# Nanobody variants against F0F1 ATP synthase subunit epsilon

The target is F0F1 ATP synthase subunit epsilon: MQLTKLKIITPDEIYIDDLEVEYVNVRTADGQITVYANHSPVVSTLLIGDMKYEINGVIKYIHLHRGIIQVSKDQVKILTQRLYEVNEKGQRIKK

Starting nanobody (numbered sequentially, without an antibody scheme): EVQLVESGGGLVQPGGSLRLSCAASGFTFDASLQIGWVRRAPGKGEELVARIFLIIGLTWYADSVKGRFTISADISKNTAYLQMNSLRVEDTAVYYCARSDDITTKAEDFDYWGQGTLVTVSS

Co-folded model of the target and the binder:
Amino acid sequence: MQLTKLKIITPDEIYIDDLEVEYVNVRTADGQITVYANHSPVVSTLLIGDMKYEINGVIKYIHLHRGIIQVSKDQVKILTQRLYEVNEKGQRIKK
Amino acid sequence: EVQLVESGGGLVQPGGSLRLSCAASGFTFDASLQIGWVRRAPGKGEELVARIFLIIGLTWYADSVKGRFTISADISKNTAYLQMNSLRVEDTAVYYCARSDDITTKAEDFDYWGQGTLVTVSS
Repeated sequence: MQLTKLKIITPDEIYIDDLEVEYVNVRTADGQITVYANHSPVVSTLLIGDMKYEINGVIKYIHLHRGIIQVSKDQVKILTQRLYEVNEKGQRIKK
Repeated sequence: EVQLVESGGGLVQPGGSLRLSCAASGFTFDASLQIGWVRRAPGKGEELVARIFLIIGLTWYADSVKGRFTISADISKNTAYLQMNSLRVEDTAVYYCARSDDITTKAEDFDYWGQGTLVTVSS
């Protein structure tokens, strides 16, 4: 399976920089989408809520606040005001 | 012709205020853009001082200006603004307005730049 590159930033810092992932799933103002490699271009507003991505068979979850997703052929870019890691049940993981 | 035109620069005393404007022509501001203000002091490199992500209205400021400068935009007027309060001598620079349609763009990679407006803070 071809991988896509995930970049997640806040206005102050880069949280994830060009991490190769199998897919990214996020909630947007236009609906919930799953982005694999070669996805059509998208620019949309993120809803507040949890996203997930999968790397090496492991699913990771991040709670996102207001933000923007920008999808191109080989990259997924996410800007969010703030974020924190969560488990599958949406509970914050401290650290 | 695609242009960004800055205005509102001038001479001001320390502690004073100025409001810079950046008017776009030949293209329209839309919600997908980021607008930045970059300054260059004599003998110094470029410093991104403020930016705004238009789709959600999110703003960012360099530590050197945080609390003193405010960026804003009026999409319907195709204009961005930089309100500069409590000005200091070290704020003296040419201020450039710039734009990008990439949310991860670094300051040097903005794709359209204005000609700059000079701000001089001196007693």

The structures and binding effects described here, however plausible, are computed rather than measured.

Trial 1. The substitution D101S seems not to matter for predicted binding. Asp101, in the binder's CDR3, hydrogen-bonds through its backbone to target Gln70, and serine keeps that bond. A main-chain contact needs no particular side chain, which probably explains the tolerance. The starting design remains the parent sequence, on which further substitutions are made.

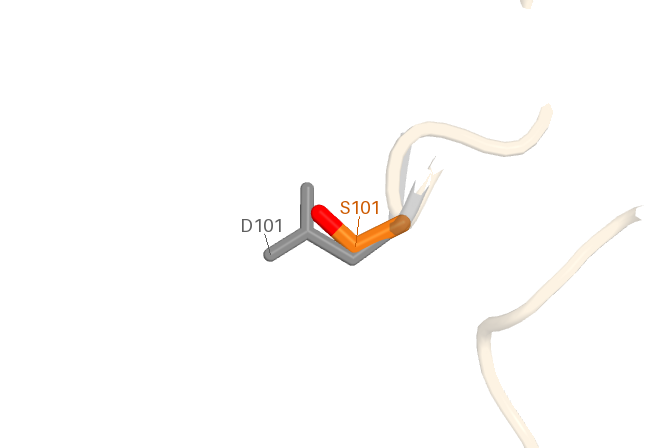
Close-up of D101S, with the old side chain gray and the new one orange; target residues, otherwise blue, are too distant to be drawn. Throughout, dashed lines are the polar contacts of just the one model drawn; a bond that most other predictions lack is treated as absent in the text.

Trial 2. With L58H and T104Q, predicted affinity is greatly diminished versus the parent sequence. In the parent, CDR2 Leu58 rests against target Pro11, Leu79 and Gln81, while CDR3 Thr104 touches target Lys7 and Lys77 and hydrogen-bonds to the latter. The variant cannot be placed reliably on the target. Polar histidine may suit leucine's largely nonpolar site poorly, but either substitution could be responsible.

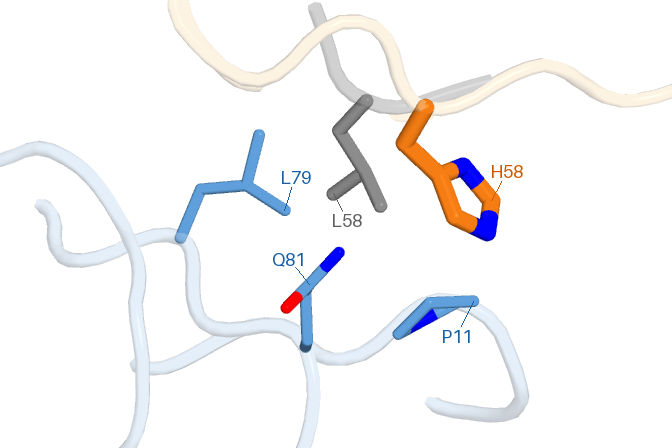
L58H beside target Pro11, Leu79 and Gln81.

Trial 3. The variant carrying L58Y and T104W is predicted to bind less strongly than the parent sequence. Large aromatic rings replace both the leucine beside target Leu79 and the threonine beside target Lys7 and Lys77. Crowding at one of these sites is possible, although the modelled complex is too uncertain to show it.

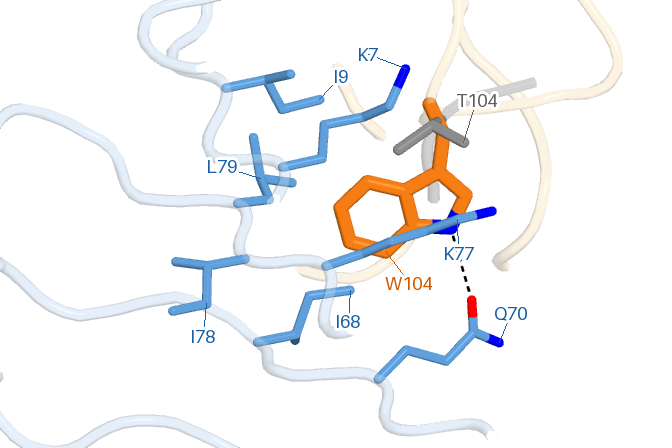
T104W with target residues including Lys7, Ile9, Lys77 and Leu79.

Trial 4. Introduce R51F and F53Y, and the result is a decline in predicted binding. In the parent's CDR2, Arg51 hydrogen-bonds to the backbone of target Pro11, and Phe53 lies against target Leu79. A phenylalanine side chain cannot donate arginine's hydrogen bond, which may contribute, but the new contacts are unresolved and the two effects are not separated.

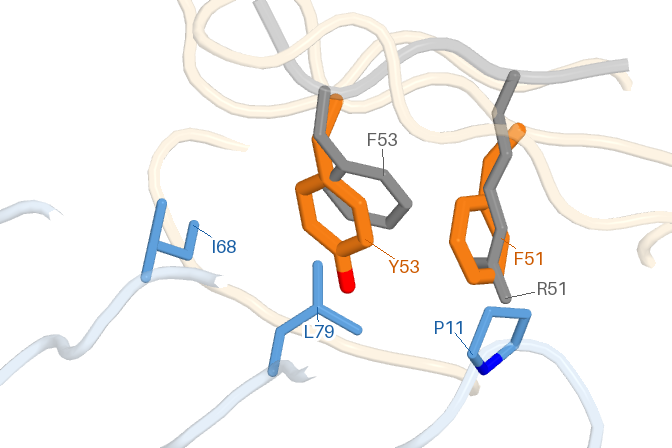
R51F and F53Y near target Pro11, Ile68 and Leu79.

Trial 5. Consider D102T with I103A: relative to the parent sequence, computed affinity is sharply lowered. In the parent's CDR3, Asp102 forms a salt bridge with target Lys77. Neighbouring Ile103 nestles among target Ile68, Lys77, Ile78 and Leu79, with its backbone bonded to target Gln70. No dependable arrangement emerges for the variant, plausibly because it gives up both a charge pair and much of that hydrophobic packing.

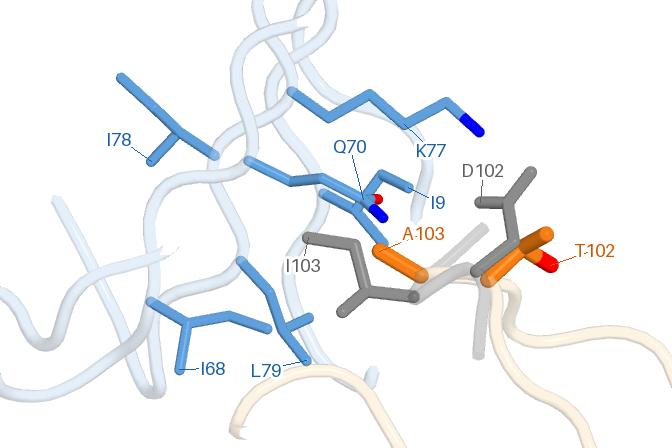
D102T and I103A with target residues including Ile68, Gln70, Lys77 and Leu79.

Trial 6. The pair R51K and F53P seems to hurt predicted binding badly, and the variant's contacts cannot be assigned. Lysine keeps the positive charge but may not reproduce arginine's bond to target Pro11. Proline removes the aromatic ring that meets target Leu79 and restricts the backbone, so it could also distort CDR2.

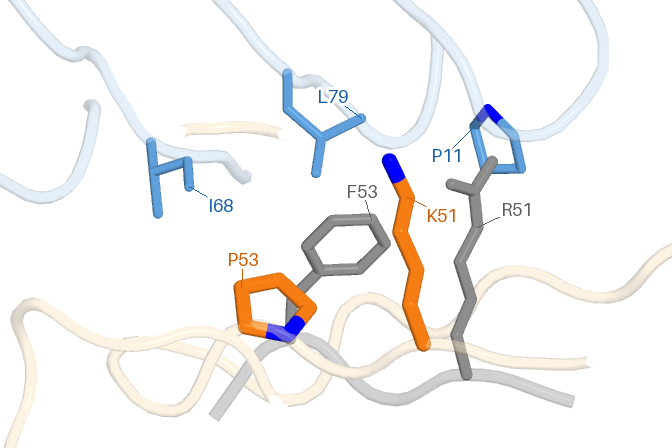
R51K and F53P near target Pro11, Ile68 and Leu79.

Trial 7. With D101G, the predicted affinity of the parent sequence is retained. Binder Gly101 still makes the backbone hydrogen bond to target Gln70. Aspartate, serine and glycine all behave alike, suggesting that the side chain contributes little here. The substitution is not carried forward.

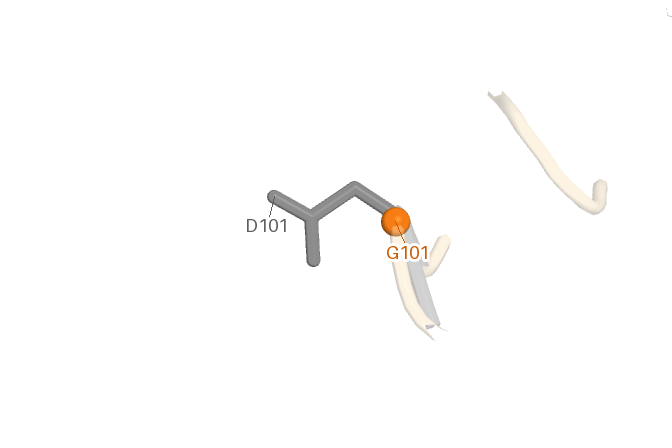
D101G, with no target residue near enough to be drawn.

Trial 8. The variant carrying L58A and T104Y is expected to bind about as strongly as the parent sequence. Binder Ala58 reaches only target Gln81, losing Pro11 and Leu79. Binder Tyr104 gives up threonine's contacts with target Lys77 and instead lies across Lys7, Ile9 and Ile14. Elsewhere, target Ile68 gains contact with binder Phe53 and loses it with binder Ile55. A gain at position 104 may offset a loss at 58, though this trial alone cannot establish that. The parent stays unchanged.

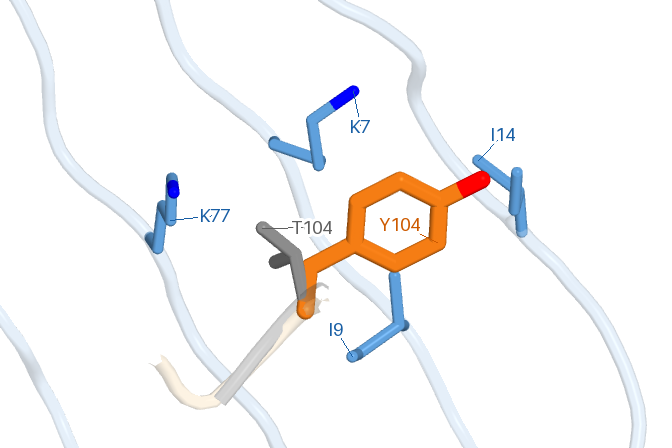
T104Y beside target Lys7, Ile9, Ile14 and Lys77.

Trial 9. Introduce F53K and I103Q, and a steep decline in predicted binding follows. Both original side chains are hydrophobic and meet target Leu79, with binder Ile103 also covering target Ile68 and Ile78. The variant has no trustworthy placement. A charged amine and a polar amide are probably costly to bury against this nonpolar patch on the target's strands.

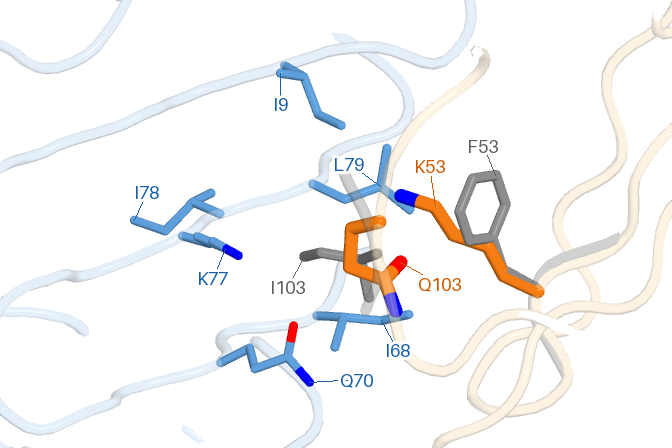
F53K and I103Q overlaid on the parent's pose, with target residues including Ile68, Ile78 and Leu79.

Trial 10. Consider I56V with D102P: modelled affinity falls far below that of the parent sequence. In the parent, CDR2 Ile56 lies along target Arg66, Gly67 and Ile68. Valine is a modest trim, whereas proline at 102 removes the charge that pairs with target Lys77 and constrains CDR3. Proline is the likelier cause on chemical grounds, but there is no reliable structure to confirm it.

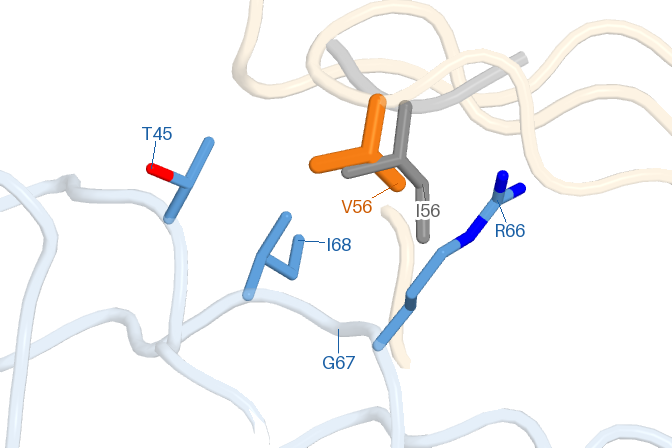
I56V beside target Thr45, Arg66, Gly67 and Ile68.

Trial 11. Combining I56M and I103A appears to do severe harm to predicted binding. Methionine brings a longer, more flexible chain to the site by target Gly67, and alanine cuts back the side chain that covers target Ile68, Ile78 and Leu79. The new contacts are uncertain. Both variants containing I103A fare very poorly, which points to a need for bulk at 103 without isolating it.

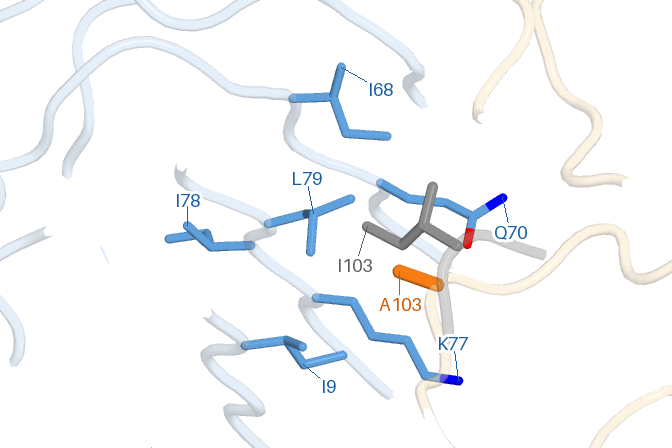
I103A with target Ile9, Ile68, Gln70, Lys77, Ile78 and Leu79.

Trial 12. With F53D and D102P, computed affinity is much diminished versus the parent sequence, and no clear binding mode is found. Aspartate puts a negative charge where a nonpolar ring meets target Leu79, while proline again precludes the salt bridge to target Lys77. Either change could account for the loss.

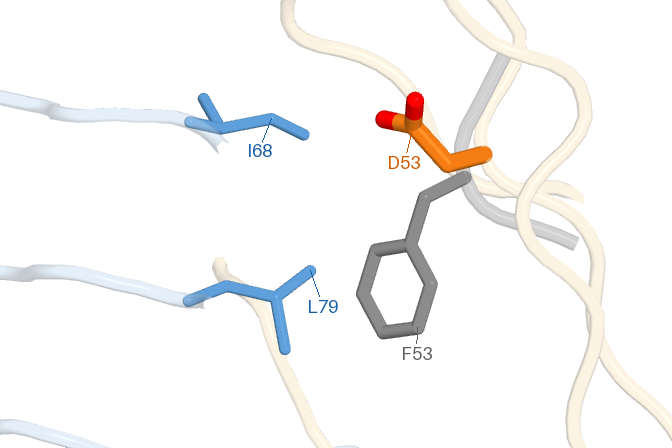
F53D overlaid on the parent's pose, beside target Ile68 and Leu79.

Trial 13. The variant carrying D102L and I103Y is predicted to bind far less strongly than the parent sequence. Leucine offers no charge to target Lys77, and tyrosine may be too large or too flat for isoleucine's niche by target Ile68 and Leu79. The variant's geometry is unsettled, but simply enlarging these CDR3 residues does not appear to replace their original chemistry.

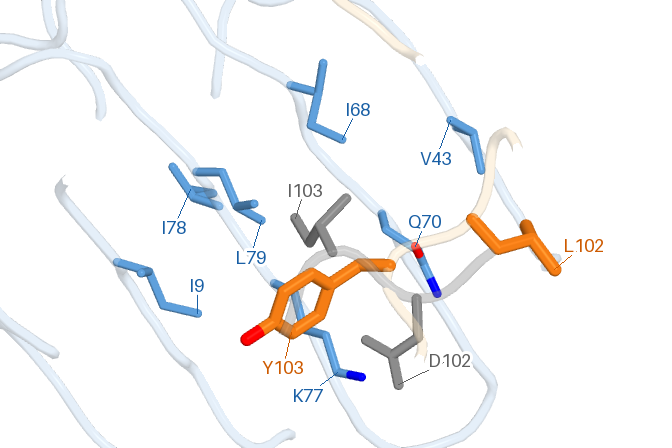
D102L and I103Y with target residues including Val43, Ile68, Lys77 and Leu79.

Trial 14. Introduce R51L and D102S, and predicted binding declines. The substitutions remove the arginine that bonds to the backbone of target Pro11 and the carboxylate that pairs with target Lys77. Losing these polar links is a reasonable explanation, although the model does not establish what takes their place.

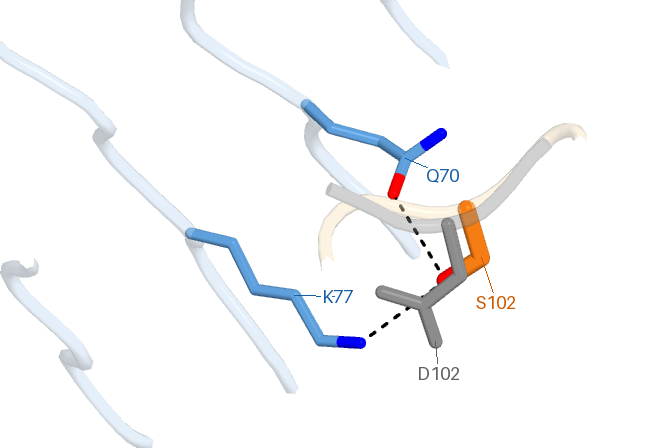
D102S beside target Gln70 and Lys77.

Trial 15. Consider S32I with I56R: expected affinity is greatly lowered relative to the parent sequence. CDR1 Ser32 only grazes target Val43 in the parent, whereas binder Ile56 sits against target Arg66, Gly67 and Ile68. An arginine at 56 could be repelled by target Arg66, and isoleucine at 32 adds bulk at the rim. Without a credible placement for the variant, both ideas remain conjecture.

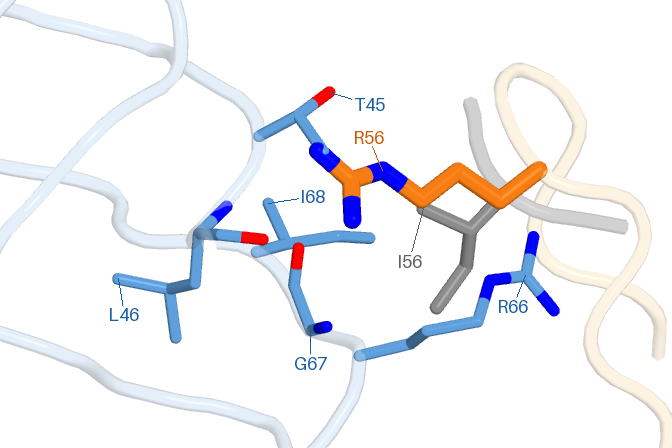
I56R overlaid on the parent's pose, with target Thr45, Leu46, Arg66, Gly67 and Ile68.

Trial 16. The pair F53Y and I56V seems to help predicted binding. Binder Tyr53 keeps the ring contact with target Leu79. Binder Val56 still touches target Gly67 and Ile68, and a backbone hydrogen bond to target Arg66 replaces the packing there. Binder Leu58 loses contact with target Pro11. The shorter valine may let CDR2 settle into the new bond, but neither substitution can be credited alone. Their success together suggests that their partners, R51F and D102P, drive the losses in trials 4 and 10. This variant becomes the parent sequence.

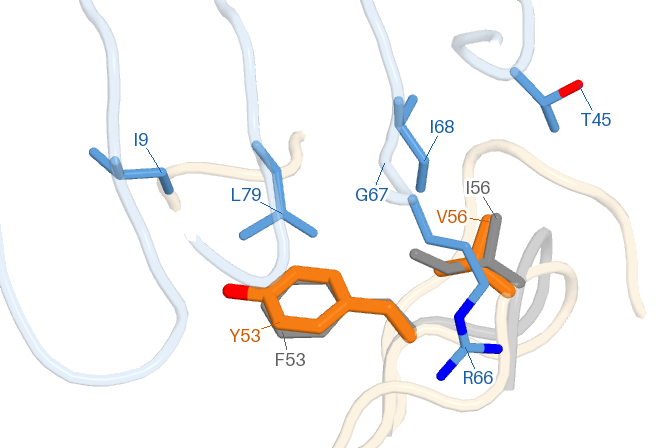
F53Y and I56V with target Ile9, Thr45, Arg66, Gly67, Ile68 and Leu79.

Trial 17. With L58T, predicted affinity is severely diminished versus the new parent sequence. Binder Leu58 lies against target Arg66, Leu79 and Gln81 in that parent, while the threonine variant cannot be positioned with any certainty. Here the loss belongs to a single substitution. Threonine is shorter and brings a hydroxyl, so it probably covers target Leu79 poorly. Size may not be the whole reason, since alanine is tolerated alongside T104Y in trial 8.

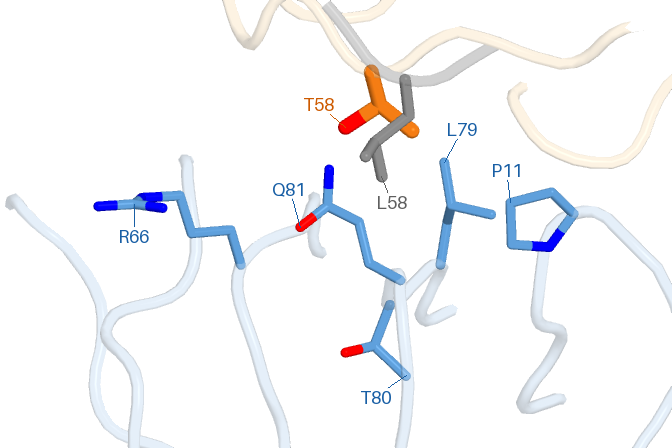
L58T among target Pro11, Arg66, Leu79, Thr80 and Gln81.

Trial 18. The T104Y variant is predicted to bind more strongly than the parent sequence. As in trial 8, tyrosine keeps target Lys7 and trades the packing and hydrogen bond at Lys77 for contact with Ile9 and Ile14. Its ring presumably gains more by covering these hydrophobic strand residues than the lost bond provided. New packing also appears between binder Tyr53, Val56 and Asp102 and target Ile68, Thr45 and Lys77, respectively. The result supports the idea that L58A masks a benefit in trial 8. T104Y joins the parent sequence.

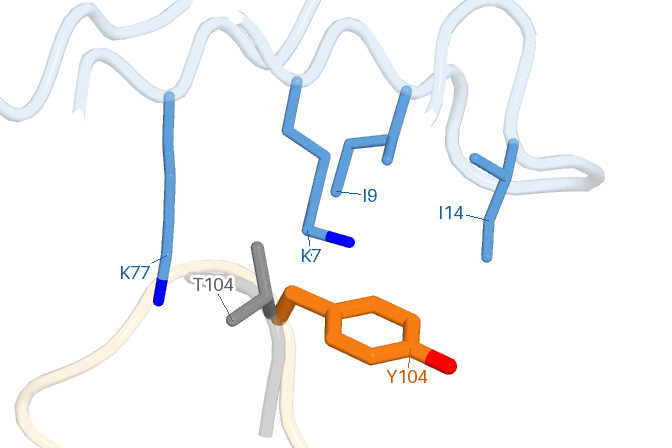
T104Y with target Lys7, Ile9, Ile14 and Lys77.

Trial 19. Introduce L58I and D101S, and the result is an improvement in predicted binding. Binder Ile58 meets target Pro11, Arg66, Leu79 and Gln81, just as leucine does in the current parent, and binder Ser101 keeps the backbone bond to target Gln70. Binder Ile103 gains packing against Gln70, while binder Ile55 leaves target Thr45 and Ile68 and binder Val56 leaves target Gly67. These shifts do not clearly explain the gain. The neutral result for D101S in trial 1 hints at a better fit for isoleucine, but that comparison uses a different parent. Both substitutions are kept.

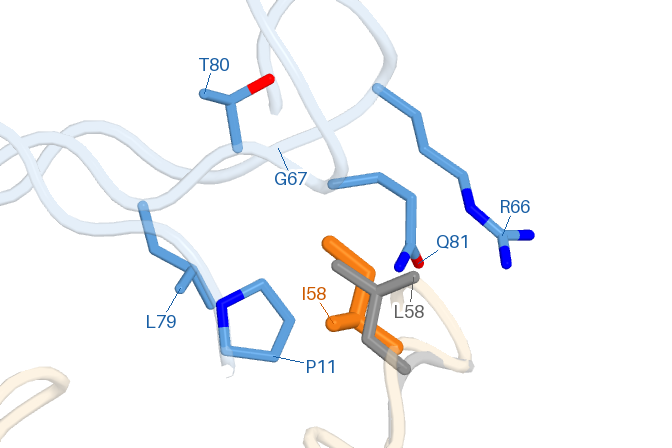
L58I among target Pro11, Arg66, Gly67, Leu79, Thr80 and Gln81.

The best design overall carries F53Y, I56V, L58I, D101S and T104Y. Its interface is modelled with confidence, and it is predicted to bind far better than the starting nanobody.

Final sequence: EVQLVESGGGLVQPGGSLRLSCAASGFTFDASLQIGWVRRAPGKGEELVARIYLIVGITWYADSVKGRFTISADISKNTAYLQMNSLRVEDTAVYYCARSSDIYTKAEDFDYWGQGTLVTVSS

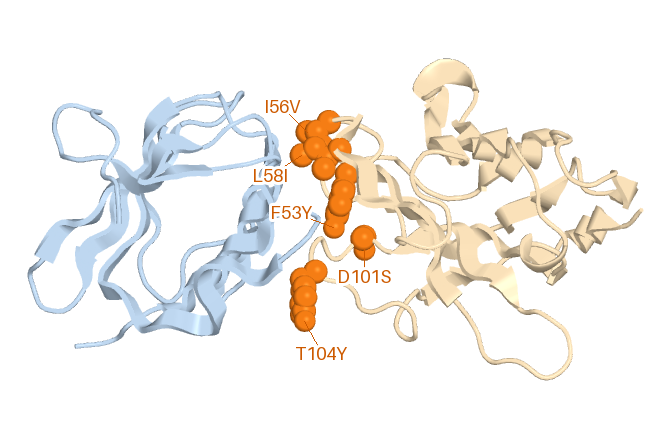
The whole final complex, with the target pale blue, the binder pale orange and the side chains that differ from the start as orange spheres.

Against this target, the predictions favor hydrophobic coverage of the strand surface around Ile68 and Leu79, extended toward Ile9 and Ile14. In the binder's CDR3, that means isoleucine at 103, tyrosine at 104 and aspartate at 102 to pair with target Lys77, although 102 and 103 are only varied alongside other substitutions. Position 101 works through its backbone and accepts a small residue.

In the binder's CDR2, the favored combination is an aromatic tyrosine at 53, a compact valine at 56 and an aliphatic isoleucine or leucine at 58. Binder Trp60, never varied, covers target Pro11 and Asp12. Keeping binder Arg51 is the cautious choice, since every variant replacing it fares worse, even though its starting hydrogen bond is not among the final contacts.

The clearest single substitution to avoid is threonine at binder position 58. On the less direct evidence of paired substitutions, the predictions also disfavor charge at 53 or 56, proline at 53 or 102, loss of the carboxylate at 102, and small, polar or bulky aromatic replacements at 103.